# Reshaping a Minibinder for a Panacea Domain Protein

A tyrosine sits in a loop of our target, a Panacea domain-containing protein from Hyphomicrobiales, and the starting 65-residue minibinder leans against it from several directions. We will alter that binder by substitution, judging each trial against the best design so far. Everything said here about structures and binding comes from computation rather than measurement.

Target sequence: MTIRLDTAARFLCEQSGWSISNLQLQKLLYLAQVEHAARCNGAELVGDKFQAWDYGPVIPKLYGRLKMFGAGRVEDVFRDALTLKQESDSHESLATVWSDFGDVAPGELIEVTHWDRGGWAQRYEPGIRSIPIRQTDIIEEARNRSEYADEWRSVIAA

Starting binder: MKLPPINEENFEILASYLREFGNYSQEFLREAFDRLKERFGDDLAKKTAGEFYDLVEAEYKKATQ

The two are predicted to dock like this:
């Protein structure tokens, strides 16, 4: 069972003390989708689809709501979001990603989501932003993190 | 990683990409790019997409302090 996009987004913003940008939020949500697939047998965290954009994965509906903030911090446009249950798999996936990547600079998040064995890299074509990153691509990325663990460790240590 | 080399020939494409997540004016992007070219010389073309994004963001924060 997926959670609502605004619930996931608001959780990450709250964890940051509302300090993260649209770009950071998009990348963290993508990393949470991969984390959730890894721990929950391929399950989706959110039902919304990511697309392969030039600077990494993006959920277009969320991007549109947040583009008014530019590169600045996201403000609370999620007033109706449901509270995330603390003892849920969704909470654990989001909390883990925040712990691992919450302090990571925007450019590094771009590089992490650009990983050659990741879902974005499988779909990205310069000049075409509408290409979906499929959940099967995200499941494969999760598998690759285990299979190519040394390579992945090097990517995230940068 | 997938971006074209960070140089003058590709400035317009790179500027277009930066505007995906920033409300950067064309004038700011031209000035920032020129400052980064002066600062890094030939090494600018070796920067990754993420490094370039962070460098431009840093220039923006200085300009809007």
């Amino acid at each position: 069972m997926t959670i609502r996009l605004d619930t996931a987004a608001r959780f990450l913003c709250e964890q940051s003390g509302w300090s993260i940008s649209n770009l950071q939020l998009q990348k963290l949500l993508y990393l949470a989708q991969v984390e959730h697939a890894a721990r929950c047998n391929g399950a989706e965290l959110v039902g919304d689809k990511f697309q392969a954009w030039d600077y990494g994965p993006v959920i277009p509906k969320l991007y549109g709501r947040l583009k008014m903030f530019g590169a600045g911090r996201v403000e609370d446009v999620f007033r109706d979001a449901l509270t995330l249950k603390q003892e849920s798999d969704s909470h654990e996936s989001l909390a883990t990603v925040w712990s691992d990547f919450g302090d990571v600079a925007p450019g590094e998040l771009i590089e992490v989501t650009h990983w050659d064995r990741g879902g974005w890299a499988q779909r990205y074509e310069p000049g075409i932003r509408s290409i979906p990153i499929r959940q099967t691509d995200i499941i494969e990325e999760a598998r690759n993190r285990s299979e190519y663990a040394d390579e992945w460790r090097s990517v995230i240590a940068a | 990683m997938k971006l074209p080399p960070i140089n003058e020939e590709n400035f317009e494409i790179l500027a277009s990409y930066l505007r995906e997540f920033g409300n950067y004016s064309q004038e700011f992007l031209r000035e920032a790019f020129d400052r980064l070219k002066e600062r890094f010389g030939d090494d600018l073309a070796k920067k990754t997409a993420g490094e370039f994004y962070d460098l431009v963001e840093a220039e923006y924060k200085k300009a809007t302090q």

The tyrosine is the target's Tyr55. To one side, the binder's Phe21 settles among the target's Leu23, Val58 and Tyr63. To the other, the binder's fourth helix meets the target's Pro106 to Glu111 stretch. Substitutions always refer to the binder.

## Trial 1: D54R

Let's talk about D54R. The binder's Asp54, in helix 4, hydrogen-bonds to the backbone of the target's Gly107. The substitution is predicted to hurt binding badly, and the variant finds no reliable docking position. A short carboxylate is well suited to accepting a backbone hydrogen bond, and long, positive arginine probably cannot take its place.

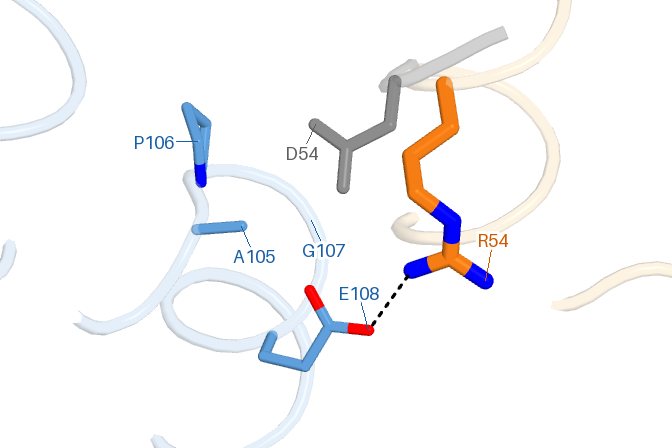
D54R beside the target's Pro106, Gly107 and Glu108, with the old side chain gray, the new one orange and target residues blue. Only one of the repeated predictions is pictured each time, with dashes for its possible hydrogen bonds; the text goes by what most predictions agree on, which may be fewer bonds.

## Trial 2: L3N

Leu3, in the binder's opening loop, rests against the target's Asp54 and Tyr55. So, L3N versus the best design so far: the variant is predicted to bind tighter, and we keep it.

Asn3 hydrogen-bonds to the target's Tyr124 and Asp54 backbone, while the binder's Lys2 loses its packing against the target's Trp120 and Tyr124. An amide seems to satisfy polar groups here that leucine could only cover.

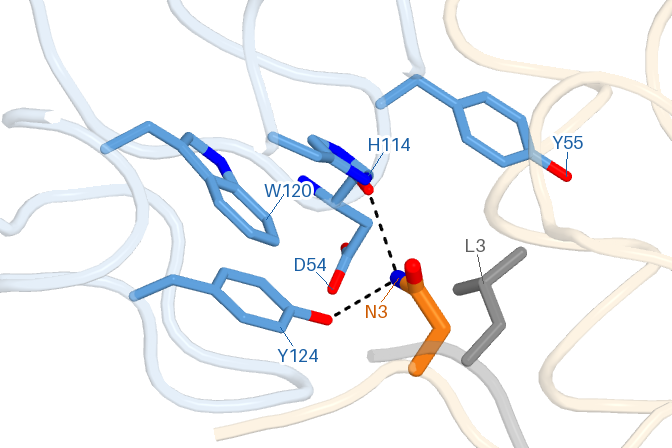
L3N with the target's Asp54, Tyr55 and Tyr124.

## Trial 3: E20N and Y53V

Glu20, in binder helix 1, forms a salt bridge with the target's Arg129 but also lies near its negative Asp54. Tyr53, in helix 4, packs against the target's Leu23, Tyr55, Pro106 and Ile110. Were the binder to take on E20N and Y53V, the predicted result would be a large loss of binding.

No trustworthy complex emerges. Valine may leave that hydrophobic patch underfilled, though either substitution could be responsible.

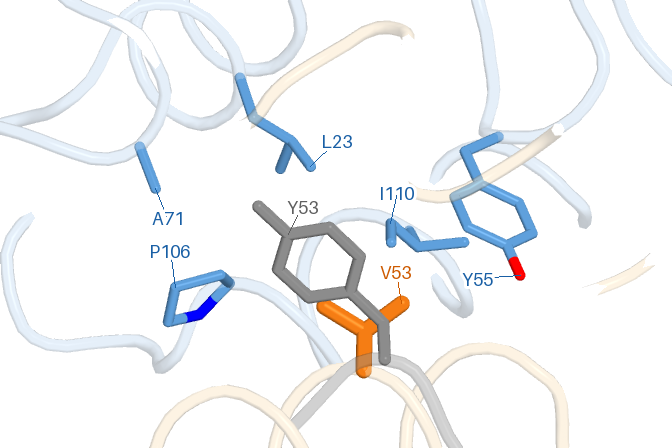
Y53V with the target's Leu23, Tyr55, Pro106 and Ile110.

## Trial 4: K2W and L18M

Next come K2W and L18M. The binder's Lys2 only grazes the target's Tyr124 and Pro126, while Leu18, in helix 1, lies against the target's Tyr55. The pair is predicted to hurt binding.

Trp2 packs against the target's His114, Trp120 and Tyr124, and Met18 stays on Tyr55, although the binder's Ala49 leaves it. These contacts do not readily explain the decline: added packing guarantees nothing.

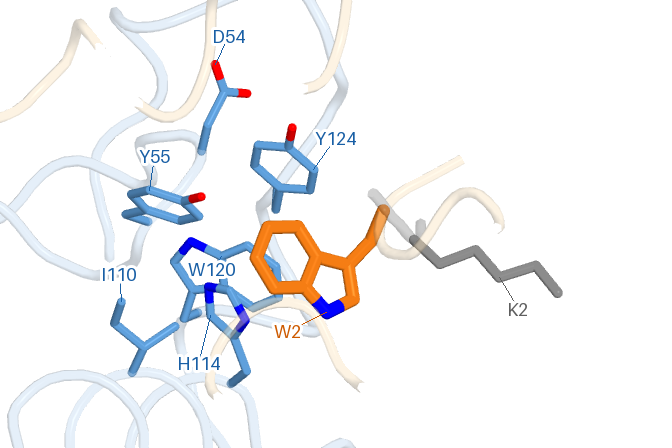
K2W with the target's His114, Trp120 and Tyr124.

## Trial 5: K2I and G50Y

The binder's lightly engaged Lys2 becomes isoleucine. Gly50, whose helix 4 backbone hydrogen-bonds to the target's Glu111, becomes tyrosine. Against the best design so far, this variant is expected to bind far more weakly.

Its placement on the target is uncertain. Glycine permits a close backbone approach that a ring might obstruct, but K2I could also contribute.

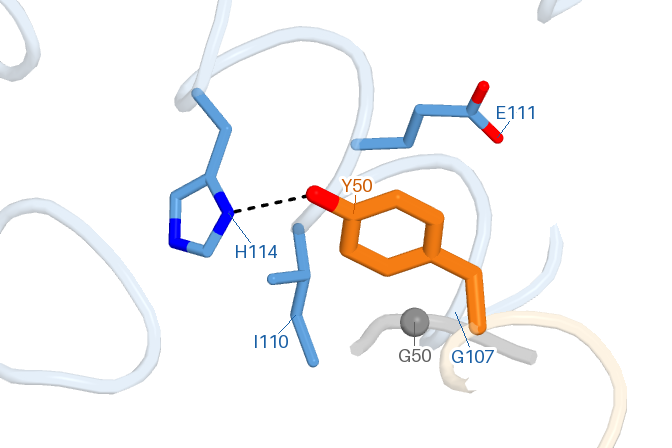
G50Y with the target's Ile110, Glu111 and His114.

## Trial 6: M1E and F21A

The binder's Met1 brushes the target's Trp120, Ala121 and Tyr124. Phe21, in a loop, packs against the target's Asn22, Leu23, Val58 and Tyr63, and makes a backbone hydrogen bond with Ala71. With M1E and F21A, the modelled result would be a steep drop in binding.

Glu1 holds no lasting contact, Ala21 packs only against the target's Tyr55, and the binder's Ala49 loses its hydrogen bond to the target's Glu111. Emptying the phenylalanine's pocket is the likeliest cause.

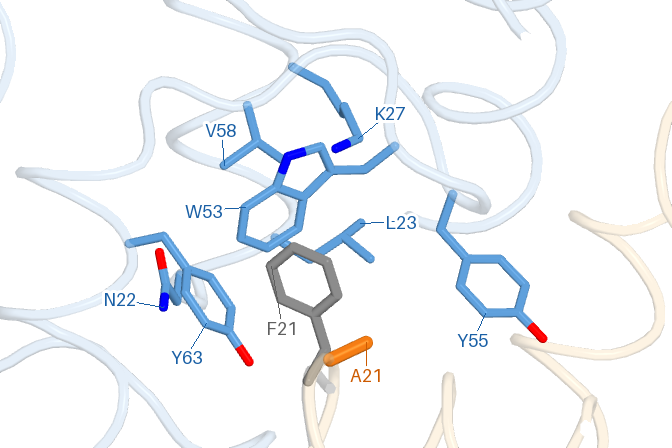
F21A with the target's Asn22, Leu23, Tyr55, Val58 and Tyr63.

## Trial 7: Y24T and Y53Q

Consider Y24T with Y53Q. The binder's loop residue Tyr24 skims the target's Ala71, whereas Tyr53 covers the patch around the target's Leu23 and Ile110. Predicted binding suffers greatly, with no convincing arrangement of the complex. As in trial 3, a companion substitution clouds the cause, but both variants remove the ring at position 53.

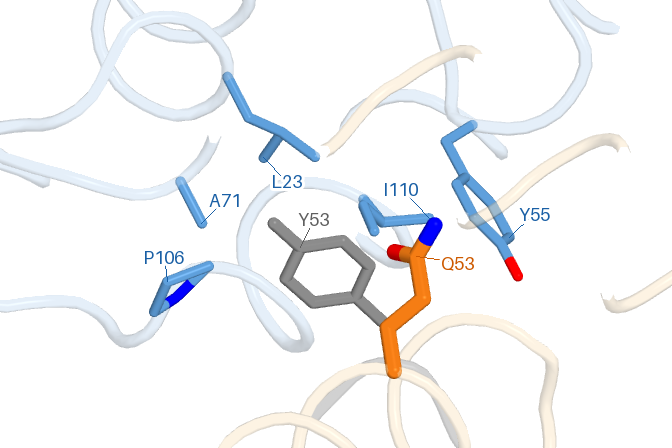
Y53Q laid onto the earlier design's pose, with the target's Leu23, Tyr55, Pro106 and Ile110.

## Trial 8: Y17H and T48I

Tyr17, in binder helix 1, packs against the target's Asp54 and Tyr55 and hydrogen-bonds to Asp54 and the Gly127 backbone. The binder's loop residue Thr48 packs against and hydrogen-bonds to the target's Glu111. So, Y17H with T48I versus the best design so far: the variant is predicted to bind much more weakly.

It does not dock dependably. Isoleucine has no hydroxyl to offer the glutamate, a plausible cost, though histidine may share the blame.

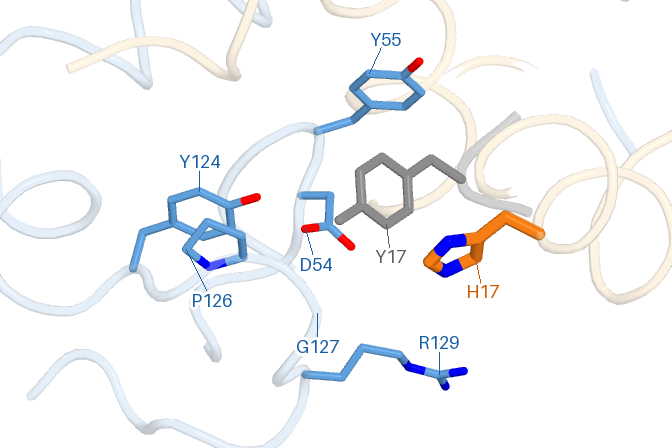
Y17H laid onto the earlier design's pose, with the target's Asp54, Tyr55 and Gly127.

## Trial 9: M1Q and A49V

The binder's Met1 is barely engaged. Ala49, in helix 4, touches the target's Tyr55 and hydrogen-bonds through its backbone to Glu111. Were the binder to adopt M1Q and A49V, we would expect essentially no change in binding, so neither is kept.

Gln1 grazes the target's Asp116, and Val49 retains the packing without the hydrogen bond. New hydrogen bonds from the binder's Lys2 and Asn3, to the target's Ala121 backbone and His114 respectively, may compensate.

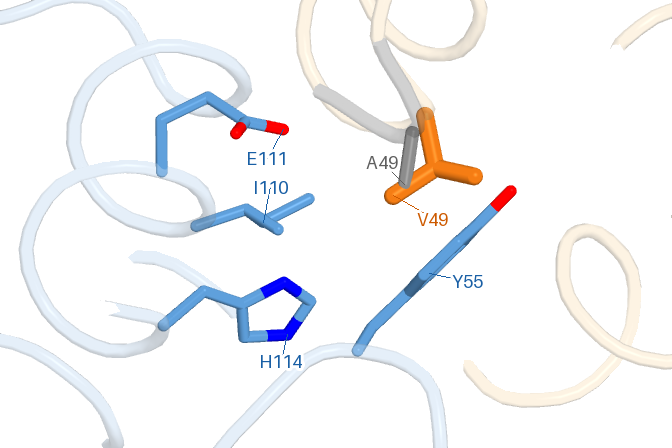
A49V with the target's Tyr55, Ile110 and Glu111.

## Trial 10: M1N and Y17Q

Let's talk about M1N and Y17Q. They replace the binder's loosely held first residue and the ring contacting the target's Asp54, Tyr55 and Gly127. The pair is predicted to help binding, and both carry forward.

Asn1 has no stable partner. Gln17 preserves the packing and the hydrogen bond to the target's Asp54, but releases Gly127. The binder's Lys2 gains a hydrogen bond to the target's Ala121 backbone and packs against Tyr124. Position 17 apparently needs no ring, though the source of the gain is unclear.

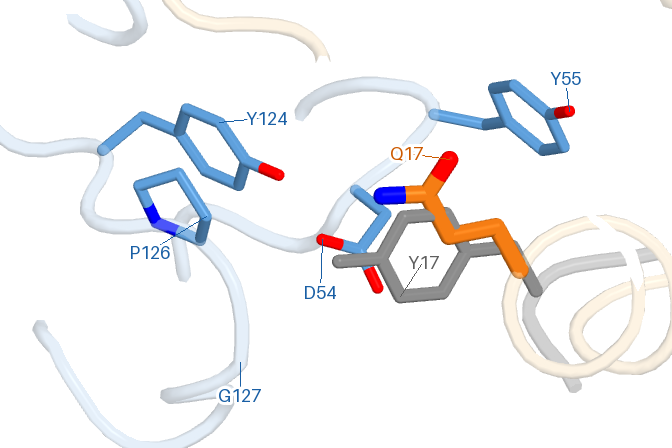
Y17Q with the target's Asp54, Tyr55 and Gly127.

## Trial 11: L18S and F21M

The binder's Leu18 rests on the target's Tyr55, and Phe21 occupies the pocket that includes the target's Leu23, Gln26 and Tyr63. Beside the best design so far, the variant with L18S and F21M is predicted to bind more weakly.

Ser18 hardly reaches Tyr55, and Met21 packs against that tyrosine instead of the pocket. The binder's Gly22 and Tyr24 pick up contacts with the target's Ala71, seemingly too little to offset the lost packing.

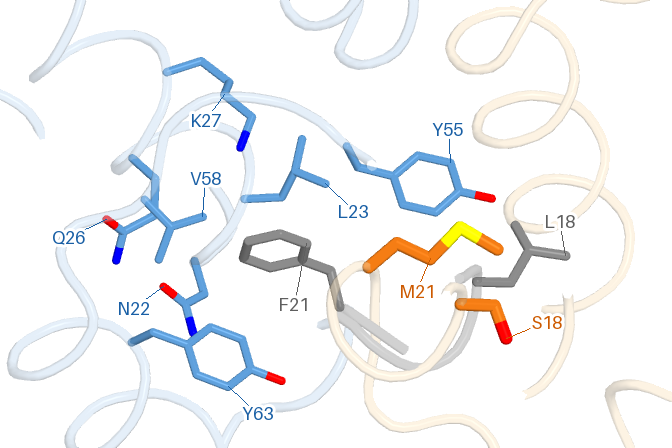
F21M and L18S with the target's Leu23, Gln26, Tyr55 and Tyr63.

## Trial 12: A49S

The binder's Ala49 contacts the target's Tyr55 and Glu111. Were it to become serine, computed binding would stay about level, so alanine remains.

Ser49 only brushes those residues, while the binder's Phe21 gains packing against Tyr55. Together with the valine trial, this suggests some tolerance for modest side chains here.

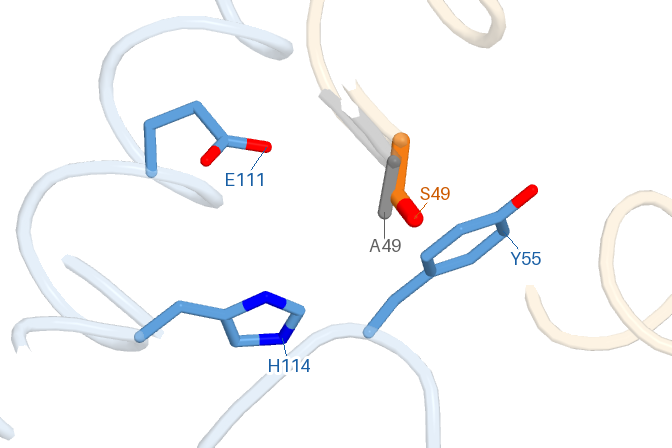
A49S with the target's Tyr55, Glu111 and His114.

## Trial 13: R19Q and F21L

Now take R19Q and F21L. Arg19, in binder helix 1, just reaches the target's Tyr63, part of the pocket around the binder's Phe21. The pair is expected to hurt binding.

Gln19 makes no persistent contact. Leu21 packs against the target's Leu23, Tyr55 and Tyr63 and forms a backbone hydrogen bond to Tyr63, but misses Asn22, Gln26 and Val58. Hydrophobicity alone seems a poor replacement for a broad, flat ring.

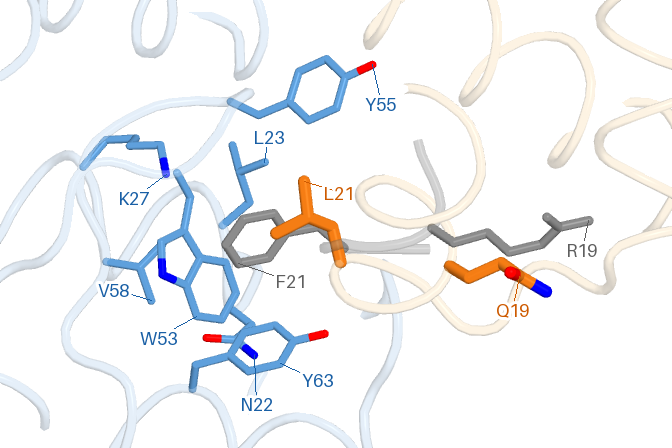
F21L and R19Q with the target's Asn22, Leu23, Tyr55, Val58 and Tyr63.

## Trial 14: L18R and F21Q

The binder's Leu18, on the target's Tyr55, and Phe21, in the neighboring pocket, both become polar. So, L18R with F21Q versus the best design so far: the variant is predicted to bind far more weakly.

Both new side chains pack against Tyr55, and the pocket contacts of position 21 vanish. That loss probably matters, although arginine may add its own penalty.

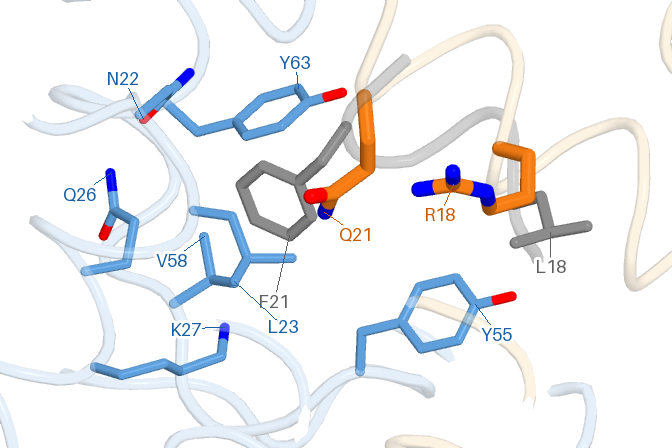
F21Q and L18R with the target's Leu23, Tyr55, Val58 and Tyr63.

## Trial 15: L18V and E20Q

The binder's Leu18 touches the target's Tyr55. Glu20 now packs against the target's Trp53 and Asp54 and hydrogen-bonds to the Asp54 and Tyr55 backbone, placing like charges close together. Were the binder to take on L18V and E20Q, the predicted result would be improved binding. We keep both.

Val18 stays on Tyr55. Gln20 hydrogen-bonds to the target's Asp54 and retains a backbone hydrogen bond to Tyr63. The binder's Phe21 gains Tyr55 packing, although it loses its hydrogen bond to the target's Ala71, as Gln17 does with Asp54. Relief of charge repulsion is a likely explanation.

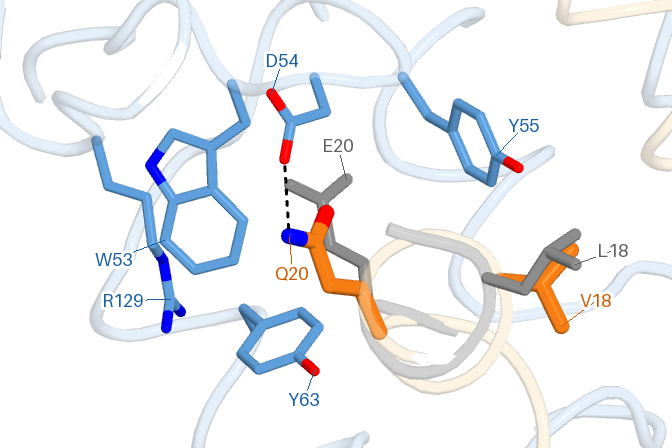
E20Q and L18V with the target's Trp53, Asp54, Tyr55 and Tyr63.

## Trial 16: V18L and E57V

Consider V18L with E57V. The binder's Val18 lies on the target's Tyr55, and Glu57, in helix 4, grazes the target's Ala71. Predicted binding hardly changes, and neither substitution is retained.

Leu18 packs against the same tyrosine, while Val57 has no regular partner. Since leucine returns without evident cost, E20Q probably supplied the previous gain.

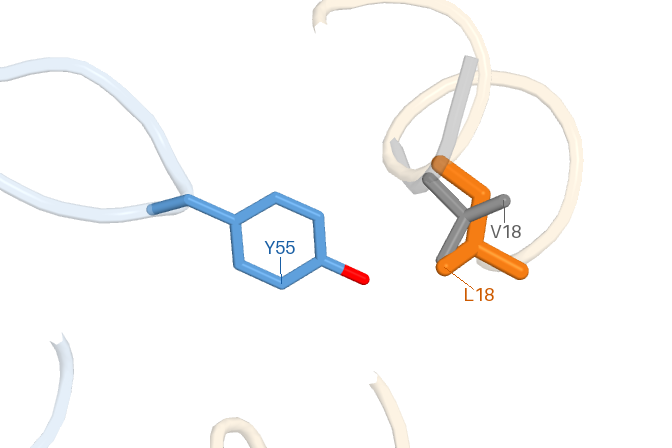
V18L with the target's Tyr55.

## Trial 17: Y53W

The binder's Tyr53 spans the target's Leu23, Tyr55, Pro106 and Ile110. Y53W and the best design so far are predicted to bind about equally, so tyrosine stays.

The binder's new tryptophan exchanges the target's Pro106 for Ala71 and keeps the other contacts, while Phe21 regains its backbone hydrogen bond with Ala71. Either large aromatic appears able to cover this patch.

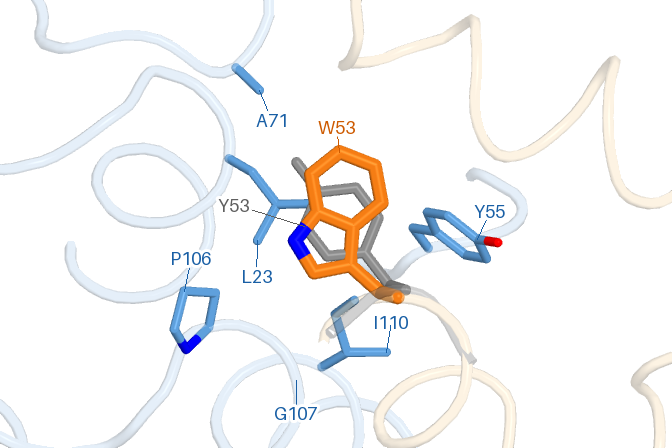
Y53W with the target's Leu23, Tyr55, Ala71, Pro106 and Ile110.

## Trial 18: V18P

Val18 packs against the target's Tyr55 from within binder helix 1. Were the binder to take on V18P, the modelled result would be a large loss of binding.

Pro18 still touches Tyr55, and small hydrogen-bond shifts elsewhere explain little. Proline lacks the backbone NH that a helix uses, so it may disturb the segment carrying the binder's Gln20 and Phe21.

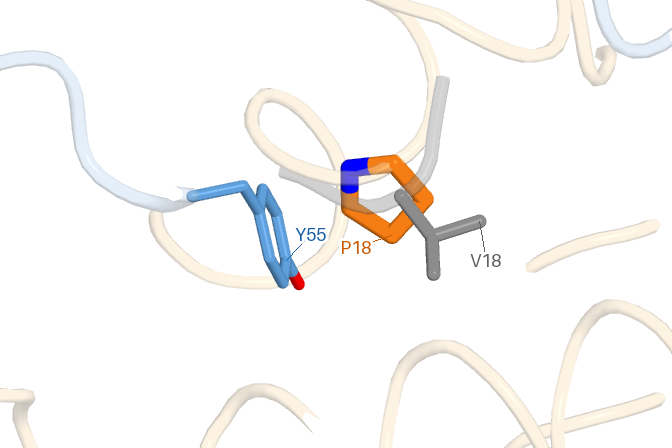
V18P with the target's Tyr55.

## Trial 19: F21Y and G22A

Let's talk about F21Y and G22A. The binder's Phe21 fills its pocket, and the adjacent Gly22 skims the target's Gly70 and Ala71. The pair is predicted to leave binding about the same and is not kept.

Tyr21 hydrogen-bonds to the target's Lys27 and Ala71 backbone and preserves much of the packing, but loses Gln26 and Val58. Ala22 remains peripheral, and the binder's Gln20 loses its hydrogen bond to the target's Asp54. Gains and losses seem to cancel.

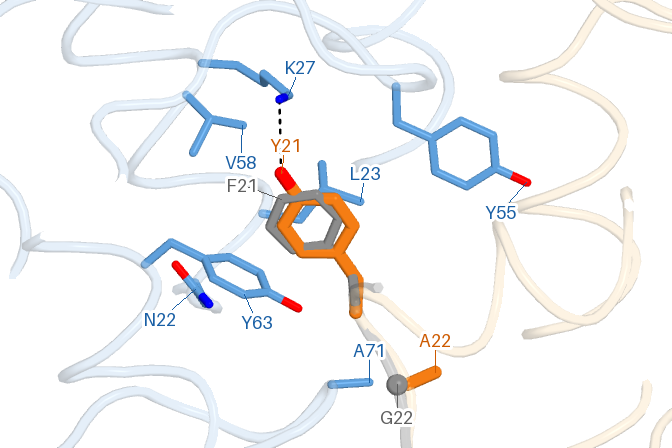
F21Y and G22A with the target's Leu23, Lys27, Tyr63 and Ala71.

## What this target wants from a binder

The best design overall comes from trial 15 and carries M1N, L3N, Y17Q, L18V and E20Q. It is predicted to bind far better than the starting binder, with a confidently modelled interface.

Final binder: NKNPPINEENFEILASQVRQFGNYSQEFLREAFDRLKERFGDDLAKKTAGEFYDLVEAEYKKATQ

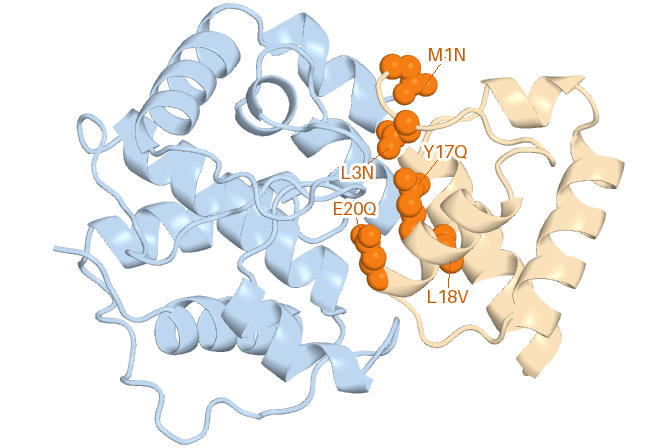
The whole final complex, with the target pale blue, the binder pale orange and the side chains that differ from the start as orange spheres.

The predictions favor aromatic anchors on the binder: phenylalanine or tyrosine at position 21, against the target's Leu23 and Tyr63, and tyrosine or tryptophan at position 53, against its Leu23 and Ile110. Every nonaromatic replacement fares worse, though each comes with another substitution. Between these anchors lies the target's Tyr55, for which valine or leucine at binder position 18 serves well.

Around the target's Asp54, the predictions favor neutral amides: asparagine at binder position 3 and glutamine at 17 and 20. Only the first is tested alone, and the shorter asparagine at 20 appears only in a pair that fares poorly. They also favor keeping the binder's Thr48 and Gly50 for hydrogen bonds to the target's Glu111, and the binder's Asp54 for the target's Gly107 backbone. Binder positions 1 and 49 look more forgiving.

The clearest things to avoid in the binder are proline at 18 and arginine at 54. More tentatively, the predictions discourage bulk at 50, hydrophobic replacements for Lys2 or Thr48, and a negative charge beside the target's Asp54.